Substitutions in a nanobody against a DUF3791 protein

The target is a DUF3791 domain-containing protein from the Terrabacteria group. Its site is a mostly helical surface with an adjoining loop, where hydrophobic side chains lie among charged ones. The binder is a 118-residue nanobody. All structures and binding outcomes here are computed, and none is measured.

Target sequence: MVGNKQEVFDKDKLDFAIFCIENVAKKLNQNPRDTYDALTKKSNILMSYIIPSYDVLHTQGKEYITNDIISFMREKCVKV

Starting nanobody: QVQLVESGGGLVQAGGSLRLSCVVSGSVSNVFYMGWYRQAPGKQRELVAAISDFGLLFYVDSVKGRFTISKDNAKKTVYLQMNSLKPEDTADYFCNLRLRTRGGEEVWGQGTQVTVSS

Predicted starting complex, target first:
């Protein structure tokens, strides 16, 4: 969920969130619903890391972003 | 071809509720998300709520706790339940469908007006 950190133009962050979830899910050979749950229910990574890092991360390539998020999930002991 | 038809707008007193409906006609696949935008007179159109096919929910801060987006896949319908309405919620509300295409193609409804009186 995108919360109080949202600016007026939230569409880019919504697009980014879906992009990240789908690419992480593809890399981990999971369905996107399980990846979404891992990033929101089993952790707070979507809201505490991915969305706040939009300005820095969205300029990077797909593989960098995907691997960065997976690395962060492993640091937080989220089952991957 | 895909068409979106909104309904459920109207005039309501502050504190009241409305439920907007958006019926999707035609065959559609590769949906990135569906959402509701609103546009008040003289303002830019803003994203209010969205739902992805895997259940990601988005709400703009001003509507959190008051609005709920949901969908019924069997009816090909997306809903926006709007509770505790405020005069600042007054706007034209548009249903939107974003596709997973190279151009980020979107489909828009015609809009349904919501007016919240004090």
């Amino acid at each position: 969920m995108v919360g109080n950190k949202q600016e007026v133009f939230d569409k880019d962050k919504l697009d980014f969130a879906i992009f990240c979830i789908e690419n992480v899910a593809k890399k981990l050979n999971q369905n996107p619903r399980d990846t979404y749950d891992a990033l929101t229910k089993k952790s707070n990574i979507l809201m505490s890391y991915i969305i706040p890092s939009y300005d820095v991360l969205h300029t990077q390539g797909k593989e960098y972003i995907t691997n960065d998020i997976i690395s962060f999930m492993r640091e937080k002991c989220v089952k991957v | 071809q895909v068409q979106l038809v909104e309904s459920g707008g109207g005039l309501v007193q502050a504190g009241g509720s409305l439920r907007l409906s958006c019926v999707v006609s035609g065959s559609v696949s590769n949906v990135f998300y569906m959402g509701w935008y609103r546009q008040a007179p003289g303002k830019q159109r803003e994203l209010v709520a969205a739902i992805s096919d895997f259940g990601l929910l988005f709400y703009v801060d001003s509507v959190k706790g008051r609005f709920t987006i949901s969908k019924d896949n069997a009816k090909k319908t997306v809903y926006l339940q709007m509770n505790s309405l405020k005069p600042e919620d007054t706007a034209d509300y548009f249903c939107n469908l974003r596709l997973r295409t190279r151009g980020g193609e979107e489909v828009w409804g015609q809009g349904t007006q919501v007016t919240v009186s004090s």

Numbering runs sequentially along each chain, not by an antibody scheme. At the start, the binder's CDR1 lies against target Leu14, Asp15 and Ile18, CDR2 reaches across target Ile18, Ile21 and Tyr36, and CDR3 forms salt bridges with target Lys11, Asp15 and Glu22. Each variant is built on and compared with the reference, the best design so far.

Relative to the starting design, Tyr33Lys with Arg100Gln makes the nanobody a poorer predicted binder. In the reference, CDR1 Tyr33 rests on target Leu14 and Ile18, and CDR3 Arg100 pairs with target Glu22. The variant has no reliable pose. A charge beside hydrophobic residues or the loss of a salt bridge could each be responsible.

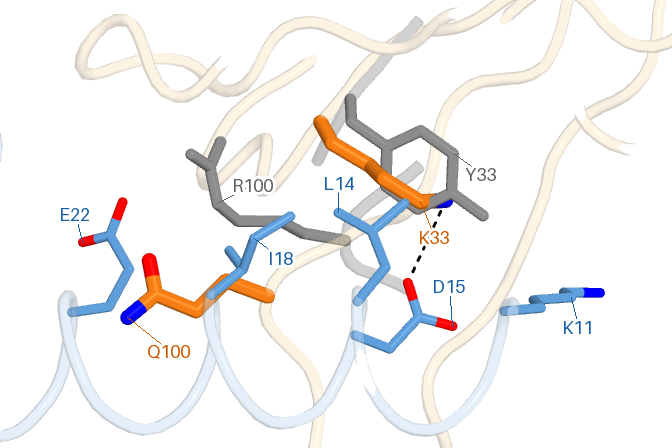
Tyr33Lys and Arg100Gln, with old side chains in gray, new ones in orange, and target Lys11, Leu14, Asp15, Ile18 and Glu22 in blue. These views use one predicted model apiece and draw its polar contacts as dashes; a bond that most other predictions lack is treated as absent in the text.

When Gly55Val and Arg98Trp are introduced, predicted binding weakens. CDR2 Gly55 only grazes target Tyr36, while CDR3 Arg98 forms a salt bridge with target Asp15 and sits near the like charge of target Lys11. The variant cannot be placed with confidence. Tryptophan cannot keep that bridge and valine may restrict the loop, but their effects are not separated.

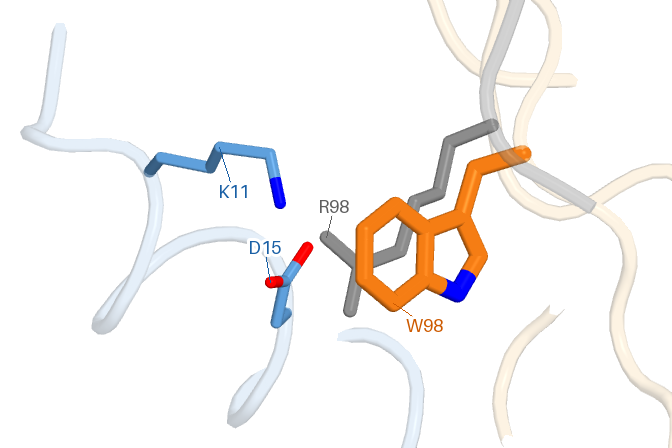
Arg98Trp with target Lys11 and Asp15.

Leu56Ala is a large improvement for predicted binding and becomes the reference. This CDR2 position touches target Tyr36 before and after, but the pose shifts. Binder Tyr33 gains packing and a hydrogen bond with target Asp15, binder Phe32 reaches target Glu22, and binder Phe54 leaves target Arg33. The smaller side chain probably lets the nanobody settle into a better fit.

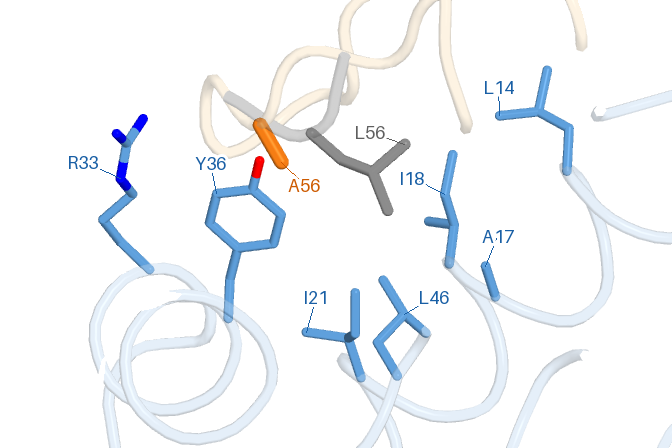
Leu56Ala among target residues including Ile18, Ile21, Arg33 and Tyr36.

The modelled effect of Phe54Ile is reduced engagement of the target. CDR2 Phe54 spans target Ile18, Ile21, Glu22, Pro32 and Tyr36, whereas isoleucine keeps only Glu22 and Pro32. The pose shifts, and binder Ser52 trades its contact with target Ile18 for a hydrogen bond to target Glu22. A broad ring appears to cover this patch better than a short branched chain.

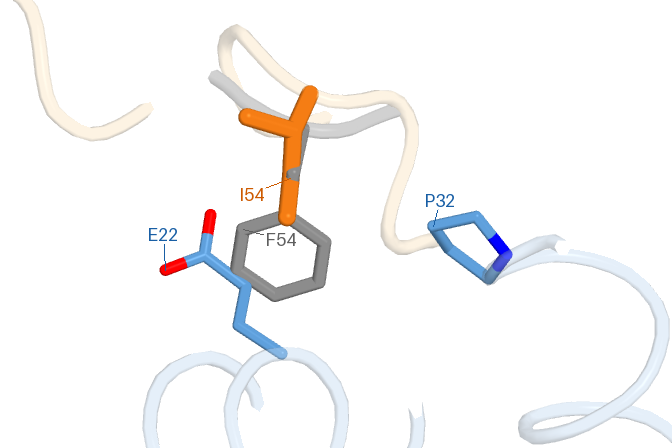
Phe54Ile with target Glu22 and Pro32, the old binder laid onto the new pose.

Compared with the reference, Tyr59Phe gives a roughly equivalent predicted binder and is not kept. CDR2 Tyr59 brushes target Phe9, and phenylalanine only skims the target loop from Gln6 to Phe9. The hydroxyl seems to matter little at this edge.

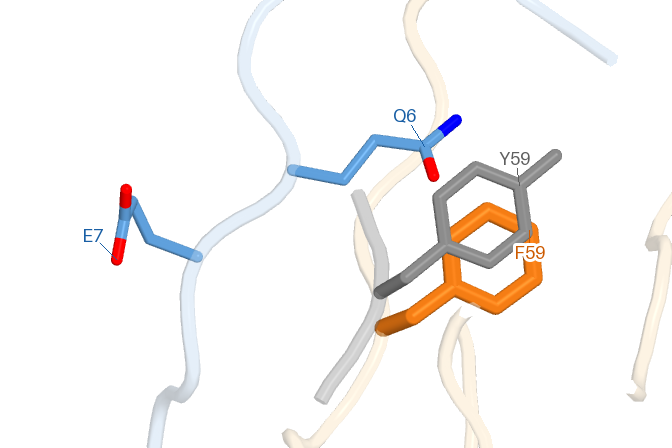
Tyr59Phe with target Gln6 and Glu7.

With Gly55Tyr and Glu106Ala introduced, predicted binding is greatly weakened. In the reference, the backbone of binder Gly55 hydrogen-bonds to target Arg33, and CDR3 Glu106 pairs with target Lys11. No dependable pose emerges. The ring may distort CDR2 and alanine cannot form the salt bridge, so either or both could matter.

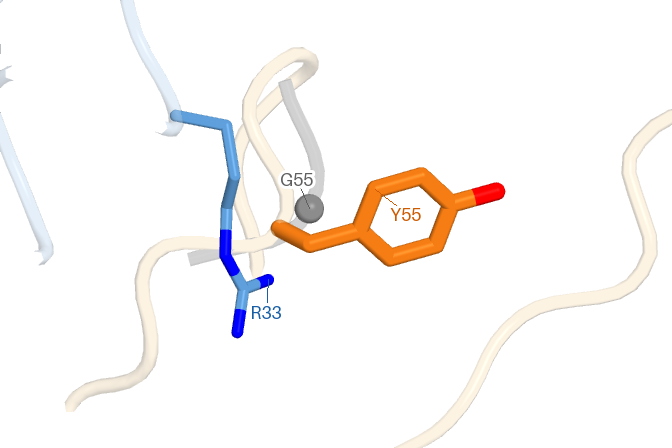
Gly55Tyr with target Arg33, the variant laid onto the earlier design's pose.

Tyr33Thr is an improvement for predicted binding and joins Ala56 in the reference. Binder Tyr33 contacts target Leu14, Asp15 and Ile18 and hydrogen-bonds to Asp15, while threonine hardly reaches Ile18. Elsewhere, binder Phe58 gains contact with target Ala17 and binder Arg98 with target Lys11, although binder Phe32 and Ser52 lose some packing. The contacts do not clearly explain the gain; less bulk may help neighboring residues seat.

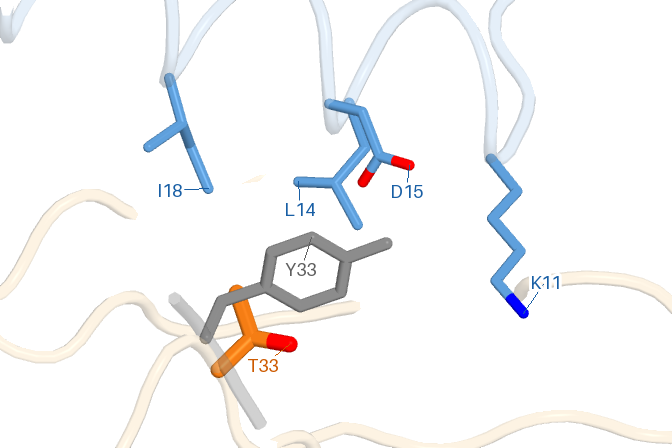
Tyr33Thr with target Lys11, Leu14, Asp15 and Ile18.

Ala56Pro sharply reduces modelled engagement. Binder Ala56 rests on target Tyr36, and the proline variant has no trustworthy placement. Proline removes an amide hydrogen and constrains the backbone, which may disturb the backbone hydrogen bonds from binder Gly55 and Leu57 to target Arg33 and Tyr36.

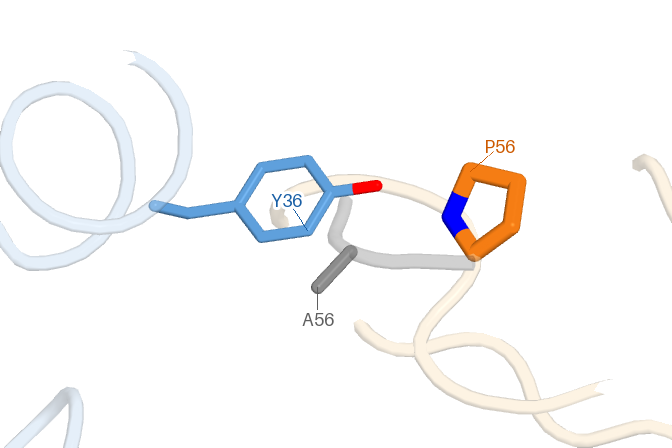
Ala56Pro with target Tyr36, the variant laid onto the earlier design's pose.

Relative to the reference, Phe32Tyr with Leu57Pro makes a better predicted binder, and both are carried forward. CDR1 Tyr32 keeps the contact with target Ile18 and adds packing and a hydrogen bond with target Asp15. CDR2 Pro57 retains the backbone hydrogen bond to target Tyr36 and now also lies against that residue. Binder Phe58 gains target Ile21 and Tyr36. Both substitutions plausibly help, but neither is tested alone.

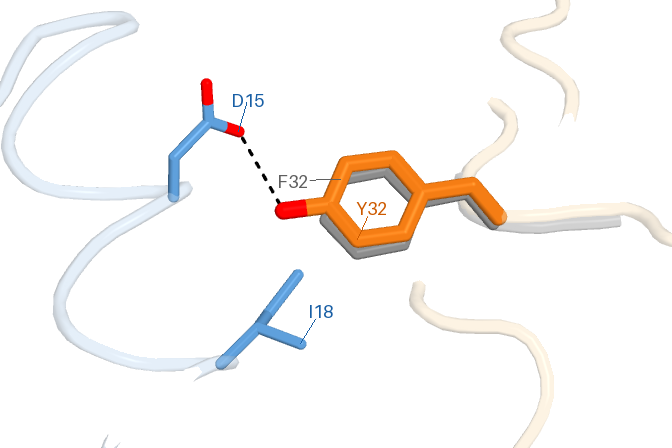
Phe32Tyr with target Asp15 and Ile18.

When Ala56Phe is introduced, predicted binding is much weaker. Where alanine touches only target Tyr36, the ring also reaches target Leu14, Ala17, Ile18, Ile21 and Leu46. The pose shifts, however: binder Gly55 loses its hydrogen bond to target Arg33, and framework Leu47 leaves target Phe9 and Leu14. As with leucine, bulk here seems to cost more elsewhere than it gains locally.

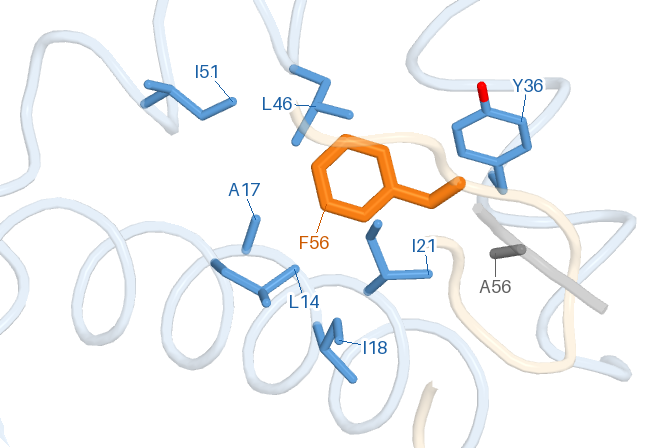
Ala56Phe among target residues including Leu14, Ala17, Ile18, Ile21, Tyr36 and Leu46.

Ala56Pro with Tyr59Ile is a major setback for predicted binding. In the reference, binder Ala56 meets target Tyr36 and binder Tyr59 just reaches target Phe9; the variant's pose is too uncertain to read. The earlier result makes proline the likelier cause, though isoleucine may contribute.

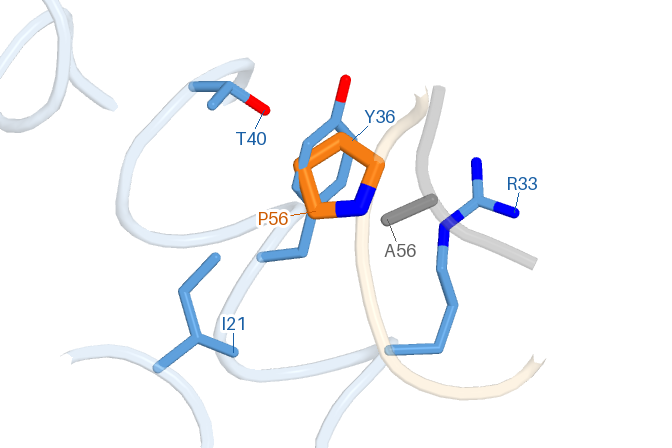
Ala56Pro with target Ile21, Arg33, Tyr36 and Thr40, the variant laid onto the earlier design's pose.

The computed effect of Thr33Trp is reduced engagement. Threonine scarcely meets target Ile18, whereas tryptophan covers target Lys11, Leu14 and Ile18 and hydrogen-bonds to target Asp15. Binder Tyr32 meanwhile exchanges its bond to the Asp15 side chain for bonds to the target backbone. Taken with the tyrosine result, this suggests that a large ring at position 33 interferes with its neighbors.

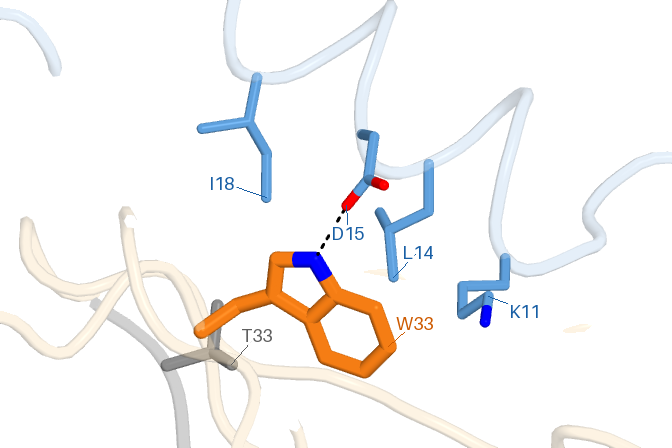
Thr33Trp with target Lys11, Leu14, Asp15 and Ile18.

Against the reference, Ala50Leu makes a far poorer predicted binder. Both side chains at this CDR2 position touch target Leu14, but with leucine, binder Leu47 loses target Phe9 and Asp10, and binder Phe58 loses target Ile21. The extra volume probably props the surfaces apart.

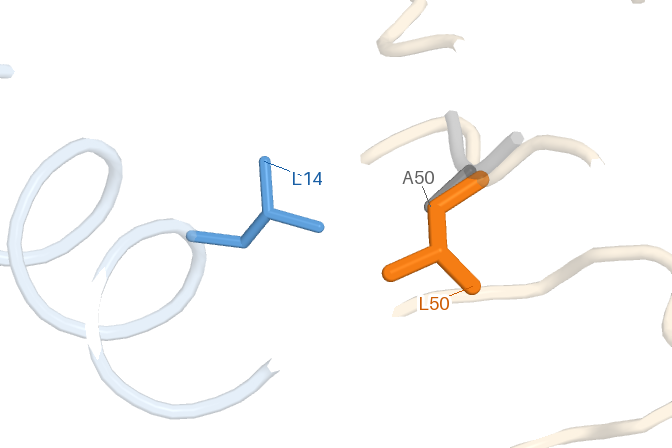
Ala50Leu with target Leu14.

When Glu106Asp is introduced, predicted binding weakens. The CDR3 salt bridge to target Lys11 survives, while the hydrogen bond from binder Tyr32 moves from the side chain of target Asp15 to its backbone. The shorter acid may impose a less favorable geometry, though the contacts explain little.

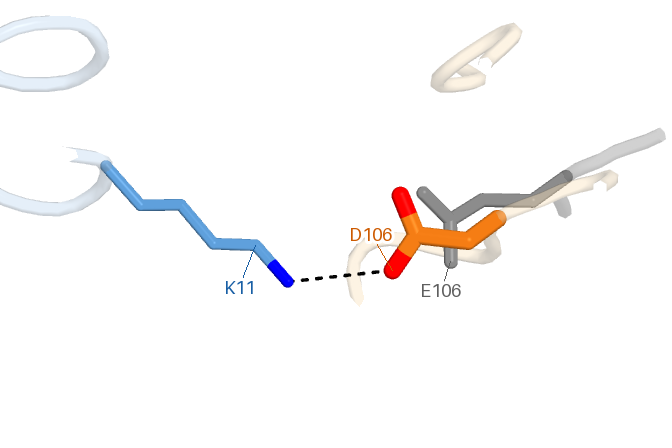
Glu106Asp with target Lys11.

Ser52Thr is a neutral change for predicted binding, so serine stays. At this CDR2 position, a glancing contact with target Ile18 becomes fuller packing. The added methyl group apparently fits without bringing a clear benefit.

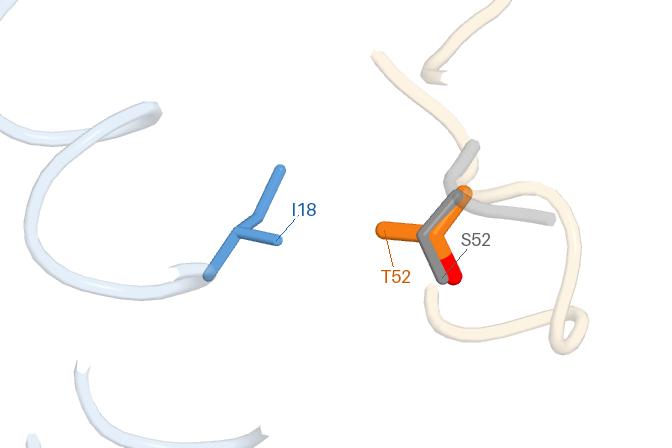
Ser52Thr with target Ile18.

Ala50Arg greatly reduces modelled engagement. Binder Ala50 sits against target Leu14, and the arginine variant yields no credible pose. A long, charged side chain is probably ill suited to a hydrophobic spot where even leucine seems too large.

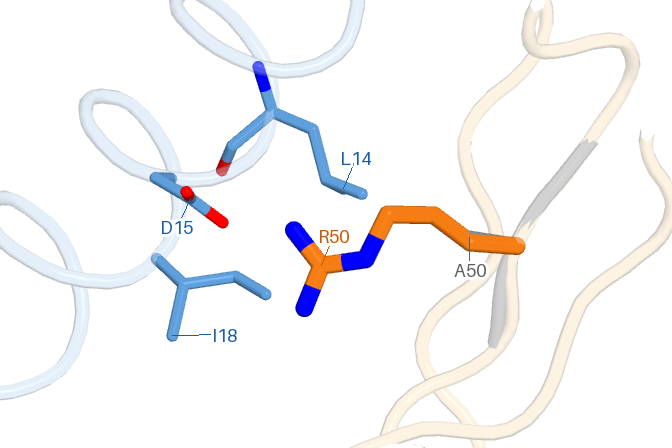
Ala50Arg with target Leu14, Asp15 and Ile18, the variant laid onto the earlier design's pose.

Relative to the reference, Phe54Tyr makes a comparable predicted binder and is not kept. The ring still meets target Ile21, Glu22, Pro32 and Arg33, losing Ile18 but gaining a hydrogen bond to Glu22. The polar gain may offset the lost packing.

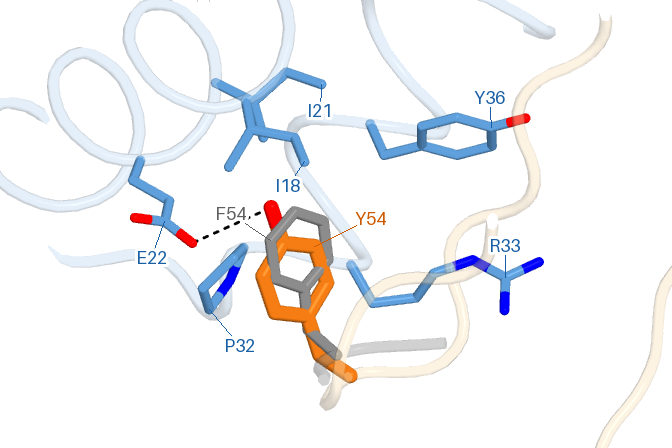
Phe54Tyr with target Ile18, Ile21, Glu22, Pro32, Arg33 and Tyr36.

The best design carries Phe32Tyr, Tyr33Thr, Leu56Ala and Leu57Pro. It is predicted to bind far better than the start, and its interface is modelled with confidence.

Final nanobody: QVQLVESGGGLVQAGGSLRLSCVVSGSVSNVYTMGWYRQAPGKQRELVAAISDFGAPFYVDSVKGRFTISKDNAKKTVYLQMNSLKPEDTADYFCNLRLRTRGGEEVWGQGTQVTVSS

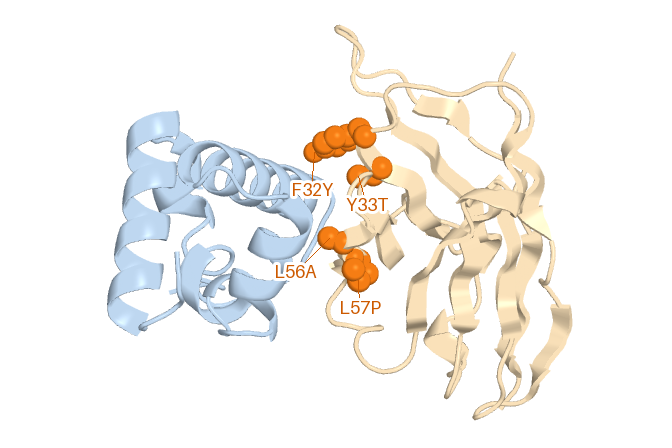
The whole final complex, with the target in pale blue, the binder in pale orange, and side chains that differ from the start as orange spheres.

The predictions favor a binder that covers the target's hydrophobic surface with CDR2. An aromatic ring at binder position 54, phenylalanine or tyrosine, lies over target Ile21 and Pro32. Binder Phe58 spans target Phe9, Leu14, Ala17, Ile18, Ile21 and Tyr36, with framework Leu47 alongside, and the backbone of binder Gly55 and Pro57 hydrogen-bonds to target Arg33 and Tyr36. Pro57 is favored together with CDR1 Tyr32, which bonds to target Asp15. Around this core, binder Arg98, Arg100 and Glu106 pair with target Asp15, Glu22 and Lys11, respectively. These charges look worth keeping, though each is removed only alongside another substitution, and glutamate is preferred to aspartate at 106.

The predictions also favor small side chains between the large ones: alanine at binder positions 50 and 56, and threonine at 33. They argue against bulk at these positions even when it adds local contacts, against proline at 56 and isoleucine at 54, and, more tentatively, against replacing Gly55.